Design review of an antibody Fv against a Bacillaceae DUF2185 domain-containing protein

The binder covers a face of the DUF2185 domain-containing protein built from several strands and their neighbouring loops. The strands present a largely hydrophobic patch, bordered by acidic side chains and a pair of glutamines.

Target: MGNANWKQNQQGGYLSYHINVTYLGNEEPKYHVLKNPDGDGWVIGVFNSLIGGEYVPLEETGEELMIFPTVEEAKNYIDVK

Starting design: VH: QVQLQESGPGLVKPSETLSLTCTVSGFSVSESSQHWVRQAPGKGLEWLGVIYTNGNTYYNTPFTSRLTISVDTSKNQFSLKLSSVTAADTAVYYCARYFPWNLDHWGQGTLVTVSS VL: EIVLTQSPDFQSVTPKEKVTITCRASQSVRKRLHWYQQKPDQSPKLLIKHGYILKSGIPSRFSGSGSGTDFTLTINSLEAEDAATYYCQQNYNAQSTFGQGTKLEIK

Predicted starting complex, target first:
Amino acid sequence: MGNANWKQNQQGGYLSYHINVTYLGNEEPKYHVLKNPDGDGWVIGVFNSLIGGEYVPLEETGEELMIFPTVEEAKNYIDVK
Amino acid sequence: QVQLQESGPGLVKPSETLSLTCTVSGFSVSESSQHWVRQAPGKGLEWLGVIYTNGNTYYNTPFTSRLTISVDTSKNQFSLKLSSVTAADTAVYYCARYFPWNLDHWGQGTLVTVSS
Amino acid sequence: EIVLTQSPDFQSVTPKEKVTITCRASQSVRKRLHWYQQKPDQSPKLLIKHGYILKSGIPSRFSGSGSGTDFTLTINSLEAEDAATYYCQQNYNAQSTFGQGTKLEIK
Repeated sequence: MGNANWKQNQQGGYLSYHINVTYLGNEEPKYHVLKNPDGDGWVIGVFNSLIGGEYVPLEETGEELMIFPTVEEAKNYIDVK
Repeated sequence: QVQLQESGPGLVKPSETLSLTCTVSGFSVSESSQHWVRQAPGKGLEWLGVIYTNGNTYYNTPFTSRLTISVDTSKNQFSLKLSSVTAADTAVYYCARYFPWNLDHWGQGTLVTVSS
Repeated sequence: EIVLTQSPDFQSVTPKEKVTITCRASQSVRKRLHWYQQKPDQSPKLLIKHGYILKSGIPSRFSGSGSGTDFTLTINSLEAEDAATYYCQQNYNAQSTFGQGTKLEIK
């Protein structure tokens, strides 16, 4: 059950508390699944320590933003190994 | 409903410290990084620095010796201090939120004049 | 430091014309380049994200393109309300920078 490992923030997004990165001695959720602010669907951010620990778009396919029809498809993309 | 508002003295004397506060509503300062940007009259935007959710900061190179950005989570505020100011520091100062991946909300800006 | 150079610095334009503004980065920023509009006496307003994504609520006459070092903001049919100063911004690394700005005025 992937939902037990994702925790919703105040802005309606989900953080991956079961998949972390270590940054400056702390564990940070690696992924941020959120509703696409500029259209339909859901998008994924990735924690980027190179810019000081901010989330950036997950752009694995040709530098373009990946958009998922549902929150579960976005979570599943991350949860599937 | 996300709002940011800058506040602080509009007039600061040379060699003193410029001090501003950004009061935030509609989100928590602990949920994303918070930035300061300024604009001298008639000039372009100048990025000053950021405070990240873990409390670390990063300052634009010219300001590393004079700039301090801090956060007060209990008041949902973050602050800017710029020491040893001169007339070149006269500008409109903006606070802005980074979420999810851009400066998506800005305060209205506050003019700070450095004058004798 | 990543320097962003906009062109032109200033342009006087006629309504209904197509306007093109460029931003060149001193090194690749991939698609981590964003465009802002600033009208007189107002705060900057986010227009285009990641080189090409139009922010919700922005008119479709605005578009962006580019990746790496060369980026373009286009206004396909200029309206009087588009008179403003436009800035590009990169957040590819921790030291974010803005371009110097492009001011558009209506003839």

Binder residues carry H: for the heavy chain or L: for the light chain, and unprefixed residues belong to the target. Numbering is sequential along each chain, not by an antibody scheme. All structures and outcomes here are computational predictions, not laboratory measurements.

1. The candidate with H:Y52N, H:F99T and H:W101M is predicted to be far worse than the starting design. In the original, H:Trp101 of CDR-H3 lies across the hydrophobic patch, including Leu34, Val43, Tyr55, Pro57 and Leu65. H:Phe99 rests against Gln11, and H:Tyr52 hydrogen bonds to the Ile51 backbone. Without these aromatics the binder cannot be placed reliably, and no single substitution can be blamed.

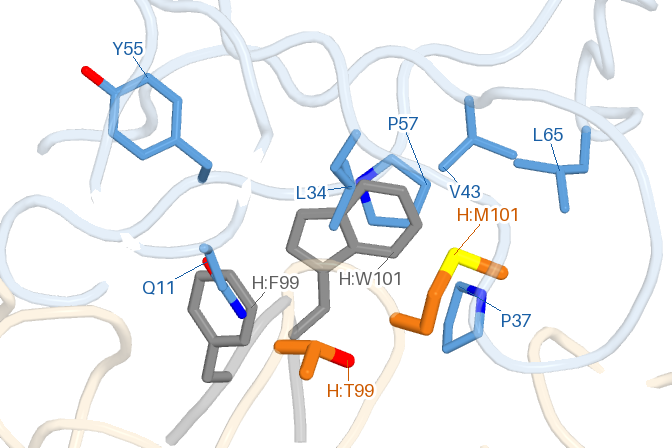
H:W101M and H:F99T near Gln11, Leu34, Tyr55 and Pro57, with old side chains gray, new ones orange and target residues blue. Dashes in these pictures mark polar contacts in a single prediction; the text counts only contacts that most of the models share.

2. For H:F99E alone, the predicted call is worse. Glutamate only grazes Gln11, where the phenyl ring packs, and H:Trp101 loses Leu34 and Ile44. A flexible, charged side chain probably supports this loop less well than a ring.

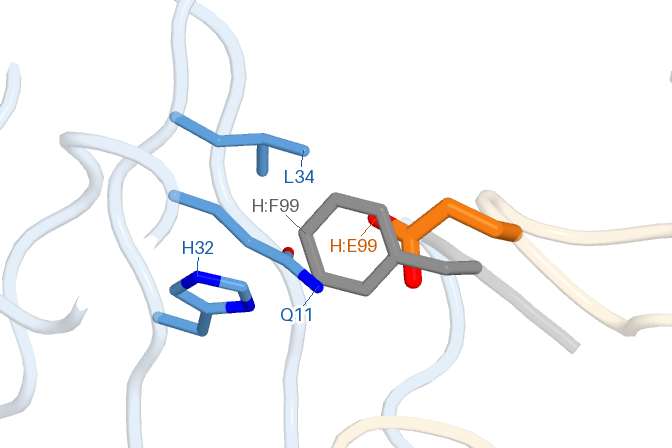
H:F99E beside the target's Gln11, His32 and Leu34.

3. With H:H35N, H:Y98K and H:W101L, the binder is expected to bind far less tightly. H:His35 is only marginally in contact with Glu54, but H:Tyr98 lies against that residue and hydrogen bonds to the Tyr55 backbone. The candidate yields no dependable bound arrangement. Removing both this tyrosine and the broad tryptophan ring is a plausible cause.

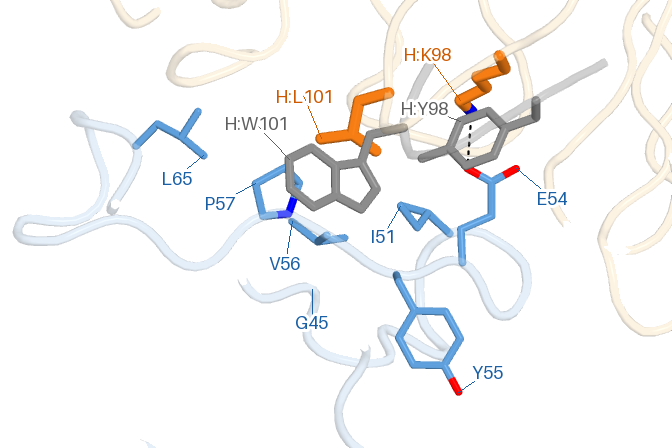
H:W101L and H:Y98K with Glu54, Tyr55, Val56 and Pro57.

4. Assuming the binder acquires H:S28G, H:E31R and H:W101Y, the modelled complex is far less stable. Heavy position 28 makes no lasting contact either way, while H:Arg31 engages Gln10 and Gln11, which the glutamate only brushes. H:Tyr101 hydrogen bonds to the target's His32 and the Gly45 backbone but gives up Leu34, Val43, Ile44 and Leu65. The new polar contacts apparently do not repay the lost hydrophobic packing, though the glycine may also loosen CDR-H1.

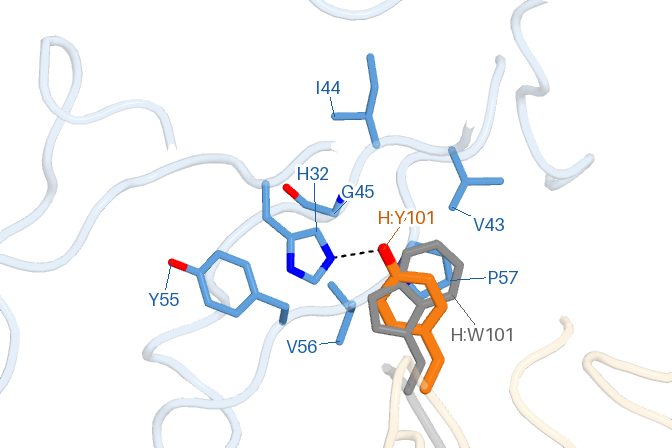
H:W101Y among the target's His32, Val43, Gly45 and Tyr55.

5. For the H:Y98F, H:F99K and L:N93T variant, predicted binding deteriorates sharply. Phenylalanine lacks the hydroxyl with which H:Tyr98 can bond to the Tyr55 backbone, and lysine replaces the ring against Gln11. L:Asn93 has only a glancing contact with Ile51 to lose. The heavy-chain substitutions are therefore the likelier cause, but the new complex is too uncertain to inspect.

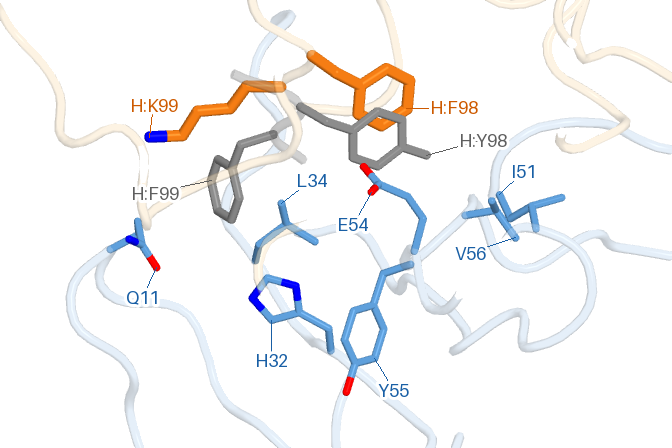
H:Y98F and H:F99K near Gln11, Glu54 and Tyr55.

6. Compared with the starting design, still the best so far, H:F99L, H:P100Q and L:L54G together are computed to be far worse. H:Pro100 normally sits against Leu34 and Pro37, whereas L:Leu54 scarcely reaches Asp38. No trustworthy placement emerges. Polar glutamine may suit that nonpolar spot poorly, and the ring against Gln11 is again missing.

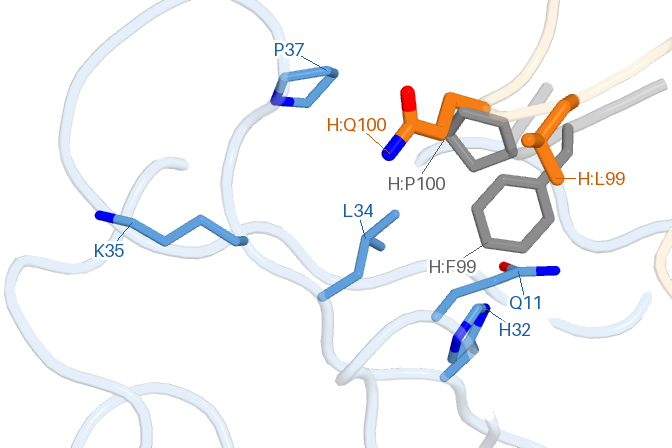
H:P100Q and H:F99L with Gln11, Leu34 and Pro37.

7. On H:S32N, the predicted call is better. The serine has no consistent target contact, whereas the longer asparagine hydrogen bonds to Gln11. Amides can both donate and accept hydrogen bonds, which suits a glutamine partner and probably explains the gain. This candidate becomes the best design so far.

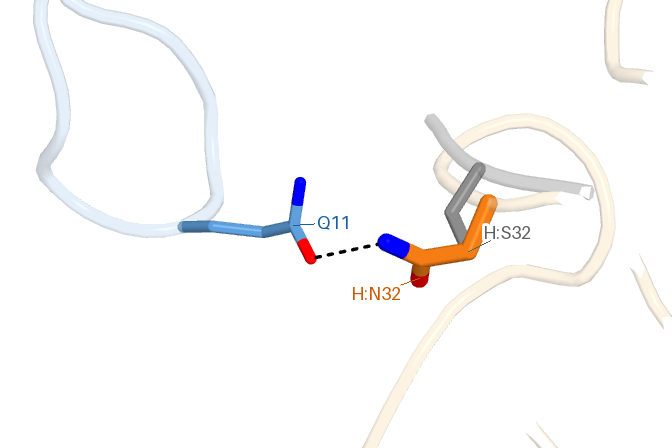
H:S32N beside Gln11.

8. With H:F99Y, H:P100V and H:W101F added, the binder is expected to bind more tightly. H:Tyr99 keeps Gln11 and also reaches Pro37, H:Val100 retains Leu34 and Pro37, and H:Phe101 holds the tryptophan's contacts except Ile44. Elsewhere, H:Asn56 trades packing against Leu24 for a hydrogen bond to Tyr23, and Glu59 gains a salt bridge from L:Arg32 and a hydrogen bond from L:His50. Glu54 loses packing from H:Ser33 and a hydrogen bond from H:His35. The loop stays aromatic and hydrophobic and may let the Fv seat differently. All three substitutions are carried forward, their separate effects unknown.

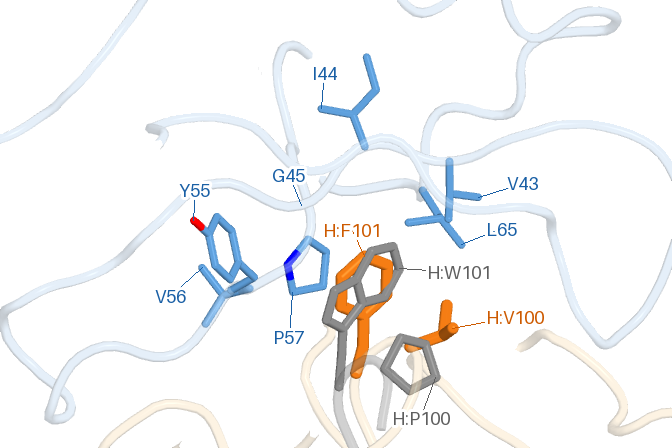
H:W101F and H:P100V with Val43, Ile44, Tyr55, Pro57 and Leu65.

9. If the binder takes on H:E31Y, H:N32H and L:K55N, the complex is predicted to be much less stable. H:Tyr31 adds hydrogen bonds to Gln10 and Gln11, but H:His32 loses the asparagine's bond to Gln11, and L:Asn55 gives up the lysine's salt bridge to Asp38. H:Tyr99 also comes away from Gln11 and Pro37. These losses seem to outweigh the gains.

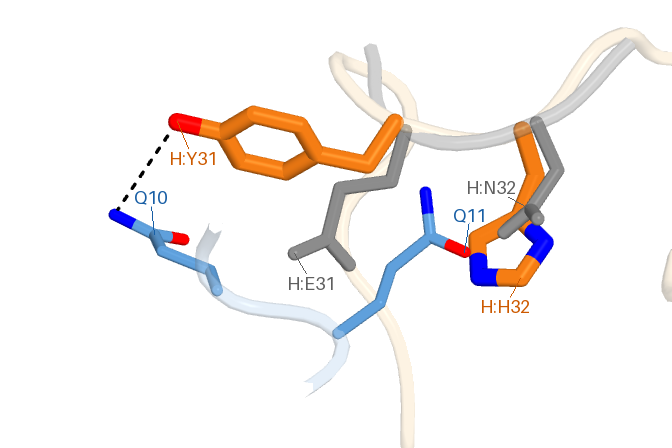
H:E31Y and H:N32H beside Gln10 and Gln11.

10. For the L:R32F variant, modelled binding deteriorates. The arginine lies along Val56 and forms a salt bridge with Glu59, whereas phenylalanine only packs against Pro57. Nearby light-chain contacts with Glu63 and Glu64 also disappear. This acidic edge probably prefers a side chain that offers charge as well as packing.

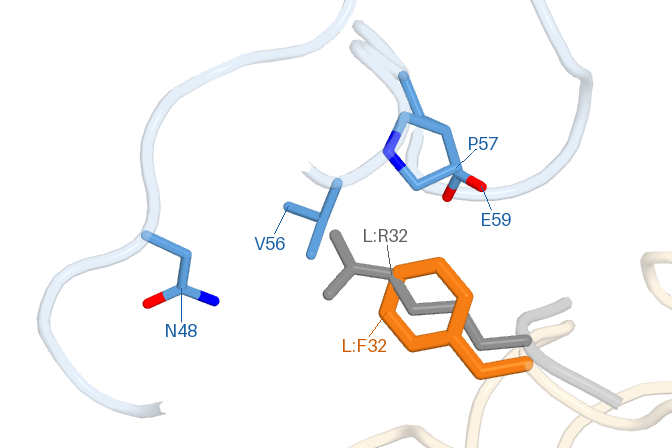
L:R32F near Val56, Pro57 and Glu59.

11. Against the best design so far, the candidate with H:E31H, L:R30K and L:R32I is predicted to be far worse. H:His31 adds hydrogen bonds to Gln10 and Gln11. However, L:Lys30 loses the arginine's salt bridges to Glu59 and Glu63, and L:Ile32 exchanges Val56 and Glu59 for Pro57. Lost charge pairing is the likely cause, and lysine does not reproduce arginine's contacts here despite sharing its charge.

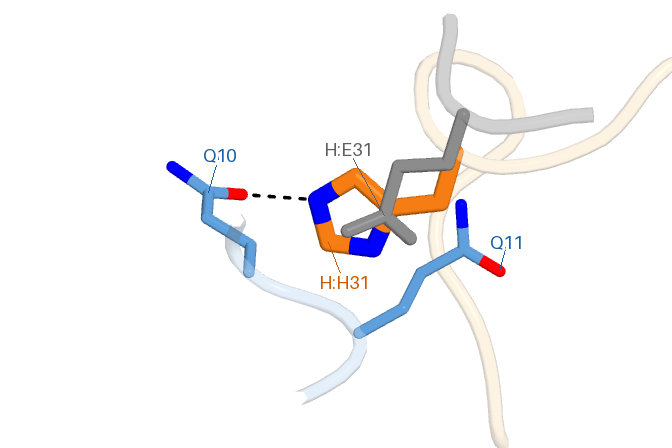
H:E31H beside Gln10 and Gln11.

12. For H:Y98I, the computed verdict is far worse. Isoleucine hardly reaches Glu54 and lacks the hydrogen bond to the Tyr55 backbone, while L:Lys49 and L:Ser56 lose their packing against Asp38. This single substitution shows that the tyrosine matters in the prediction, although it does not separate the ring's contribution from the hydroxyl's.

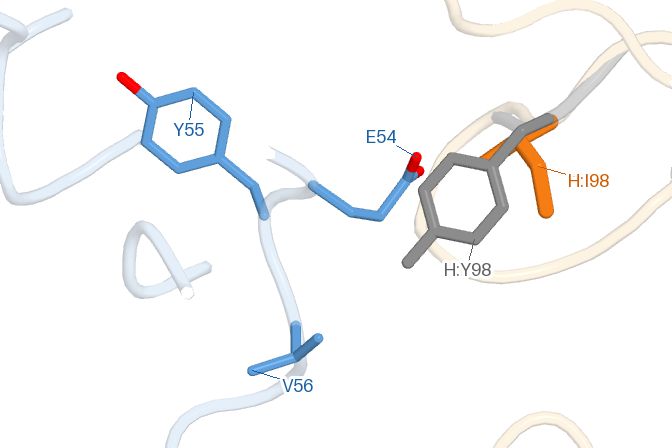
H:Y98I with Glu54, Tyr55 and Val56.

13. With L:R30H, L:R32H and L:Y52K, the binder is expected to bind less tightly. L:His30 still touches Glu63 and L:His32 hydrogen bonds to Glu59, but the arginines' salt bridges are gone. L:Lys52 keeps neither the tyrosine's packing against Glu64 nor its bond to the Leu65 backbone. Histidine, being mostly neutral, is probably only a partial replacement for arginine beside these glutamates.

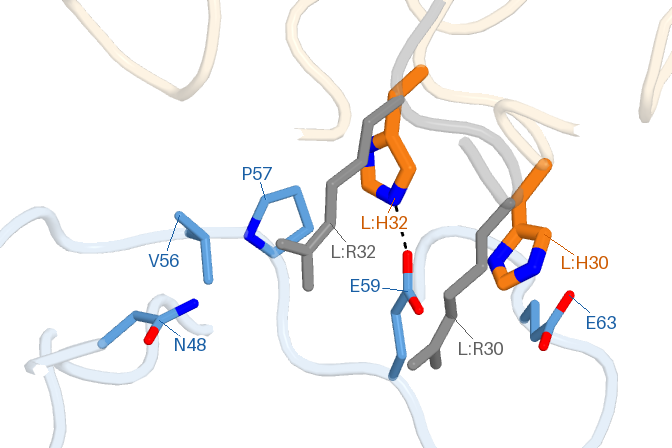
L:R32H and L:R30H near Pro57, Glu59 and Glu63.

14. Assuming the binder acquires H:Q34L, H:N102A and L:N93T, the modelled complex is more stable. Neither heavy position contacts the target consistently before or after, and light position 93 remains at the fringe of Ile51. H:Glu31 gains contact with Asn9 and a hydrogen bond to the Gln11 backbone, while H:Phe101 loses Leu34 and Tyr55. The contacts do not clearly explain the gain, which may reflect altered loop shape. All three substitutions are kept.

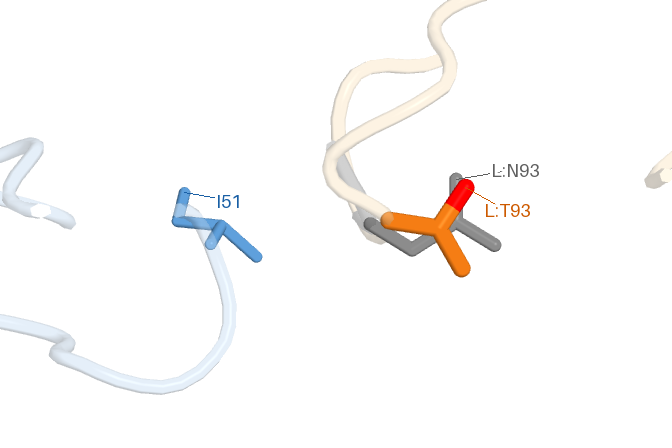
L:N93T beside Ile51.

15. For the H:N56F, H:F101V and L:S56N variant, predicted binding deteriorates greatly. H:Val101 keeps only Pro57, losing Val43, Gly45, Val56 and Leu65. H:Phe56 replaces the hydrogen bond to Tyr23 with packing against Tyr23 and Leu24, and L:Asn56 preserves the backbone bond to Asp38. The likeliest explanation is that valine is too small to cover the hydrophobic patch.

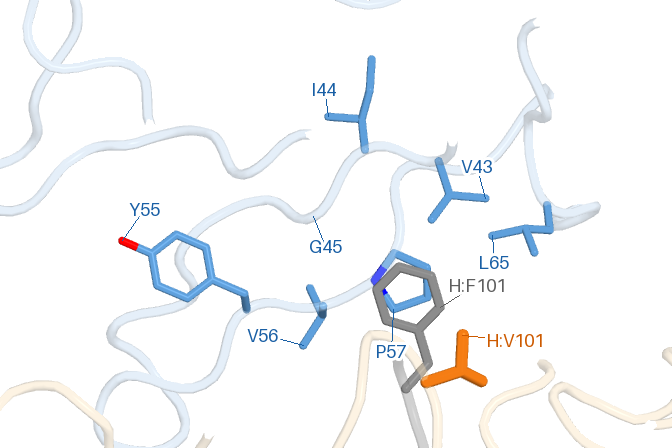
H:F101V among Val43, Gly45, Val56, Pro57 and Leu65.

The best design overall is candidate 14, which is predicted to bind far better than the start. It carries H:S32N, H:Q34L, H:F99Y, H:P100V, H:W101F, H:N102A and L:N93T.

Final design: VH: QVQLQESGPGLVKPSETLSLTCTVSGFSVSENSLHWVRQAPGKGLEWLGVIYTNGNTYYNTPFTSRLTISVDTSKNQFSLKLSSVTAADTAVYYCARYYVFALDHWGQGTLVTVSS VL: EIVLTQSPDFQSVTPKEKVTITCRASQSVRKRLHWYQQKPDQSPKLLIKHGYILKSGIPSRFSGSGSGTDFTLTINSLEAEDAATYYCQQNYTAQSTFGQGTKLEIK

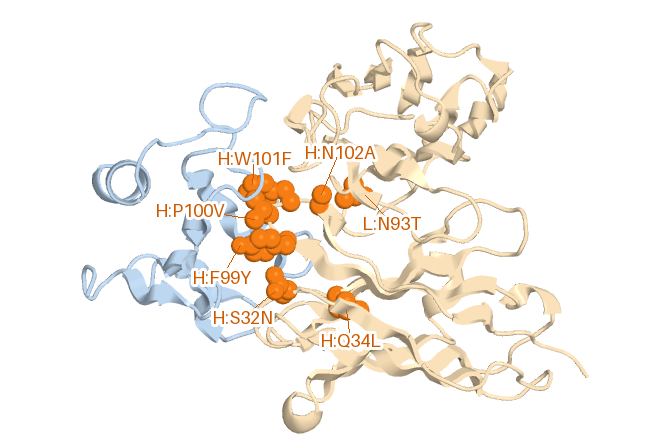
The whole final complex, with the target pale blue, the binder pale orange and side chains that differ from the start as orange spheres.

Against this target, the predictions favor an aromatic, hydrophobic CDR-H3. That means H:Tyr98 against Glu54 and the Tyr55 backbone, a ring at heavy position 99 beside Gln11, compact valine or proline at 100 against Leu34 and Pro37, and phenylalanine or tryptophan at 101 over the hydrophobic patch. Around this core they favor polar partners: H:Asn32 for Gln11, L:Arg30 and L:Arg32 for the acidic loop around Glu59, and L:Lys55 for Asp38. H:Tyr52 and L:Tyr52 add both packing and hydrogen bonds to the target's backbone.

The clearest things to avoid, each tested alone, are isoleucine at heavy position 98, glutamate at heavy position 99 and phenylalanine at light position 32. Methionine, leucine, valine and tyrosine at heavy position 101 all appear in candidates predicted to be far worse, though always alongside other substitutions. Extra hydrogen bonds from heavy position 31 do not rescue candidates that give up core packing or salt bridges.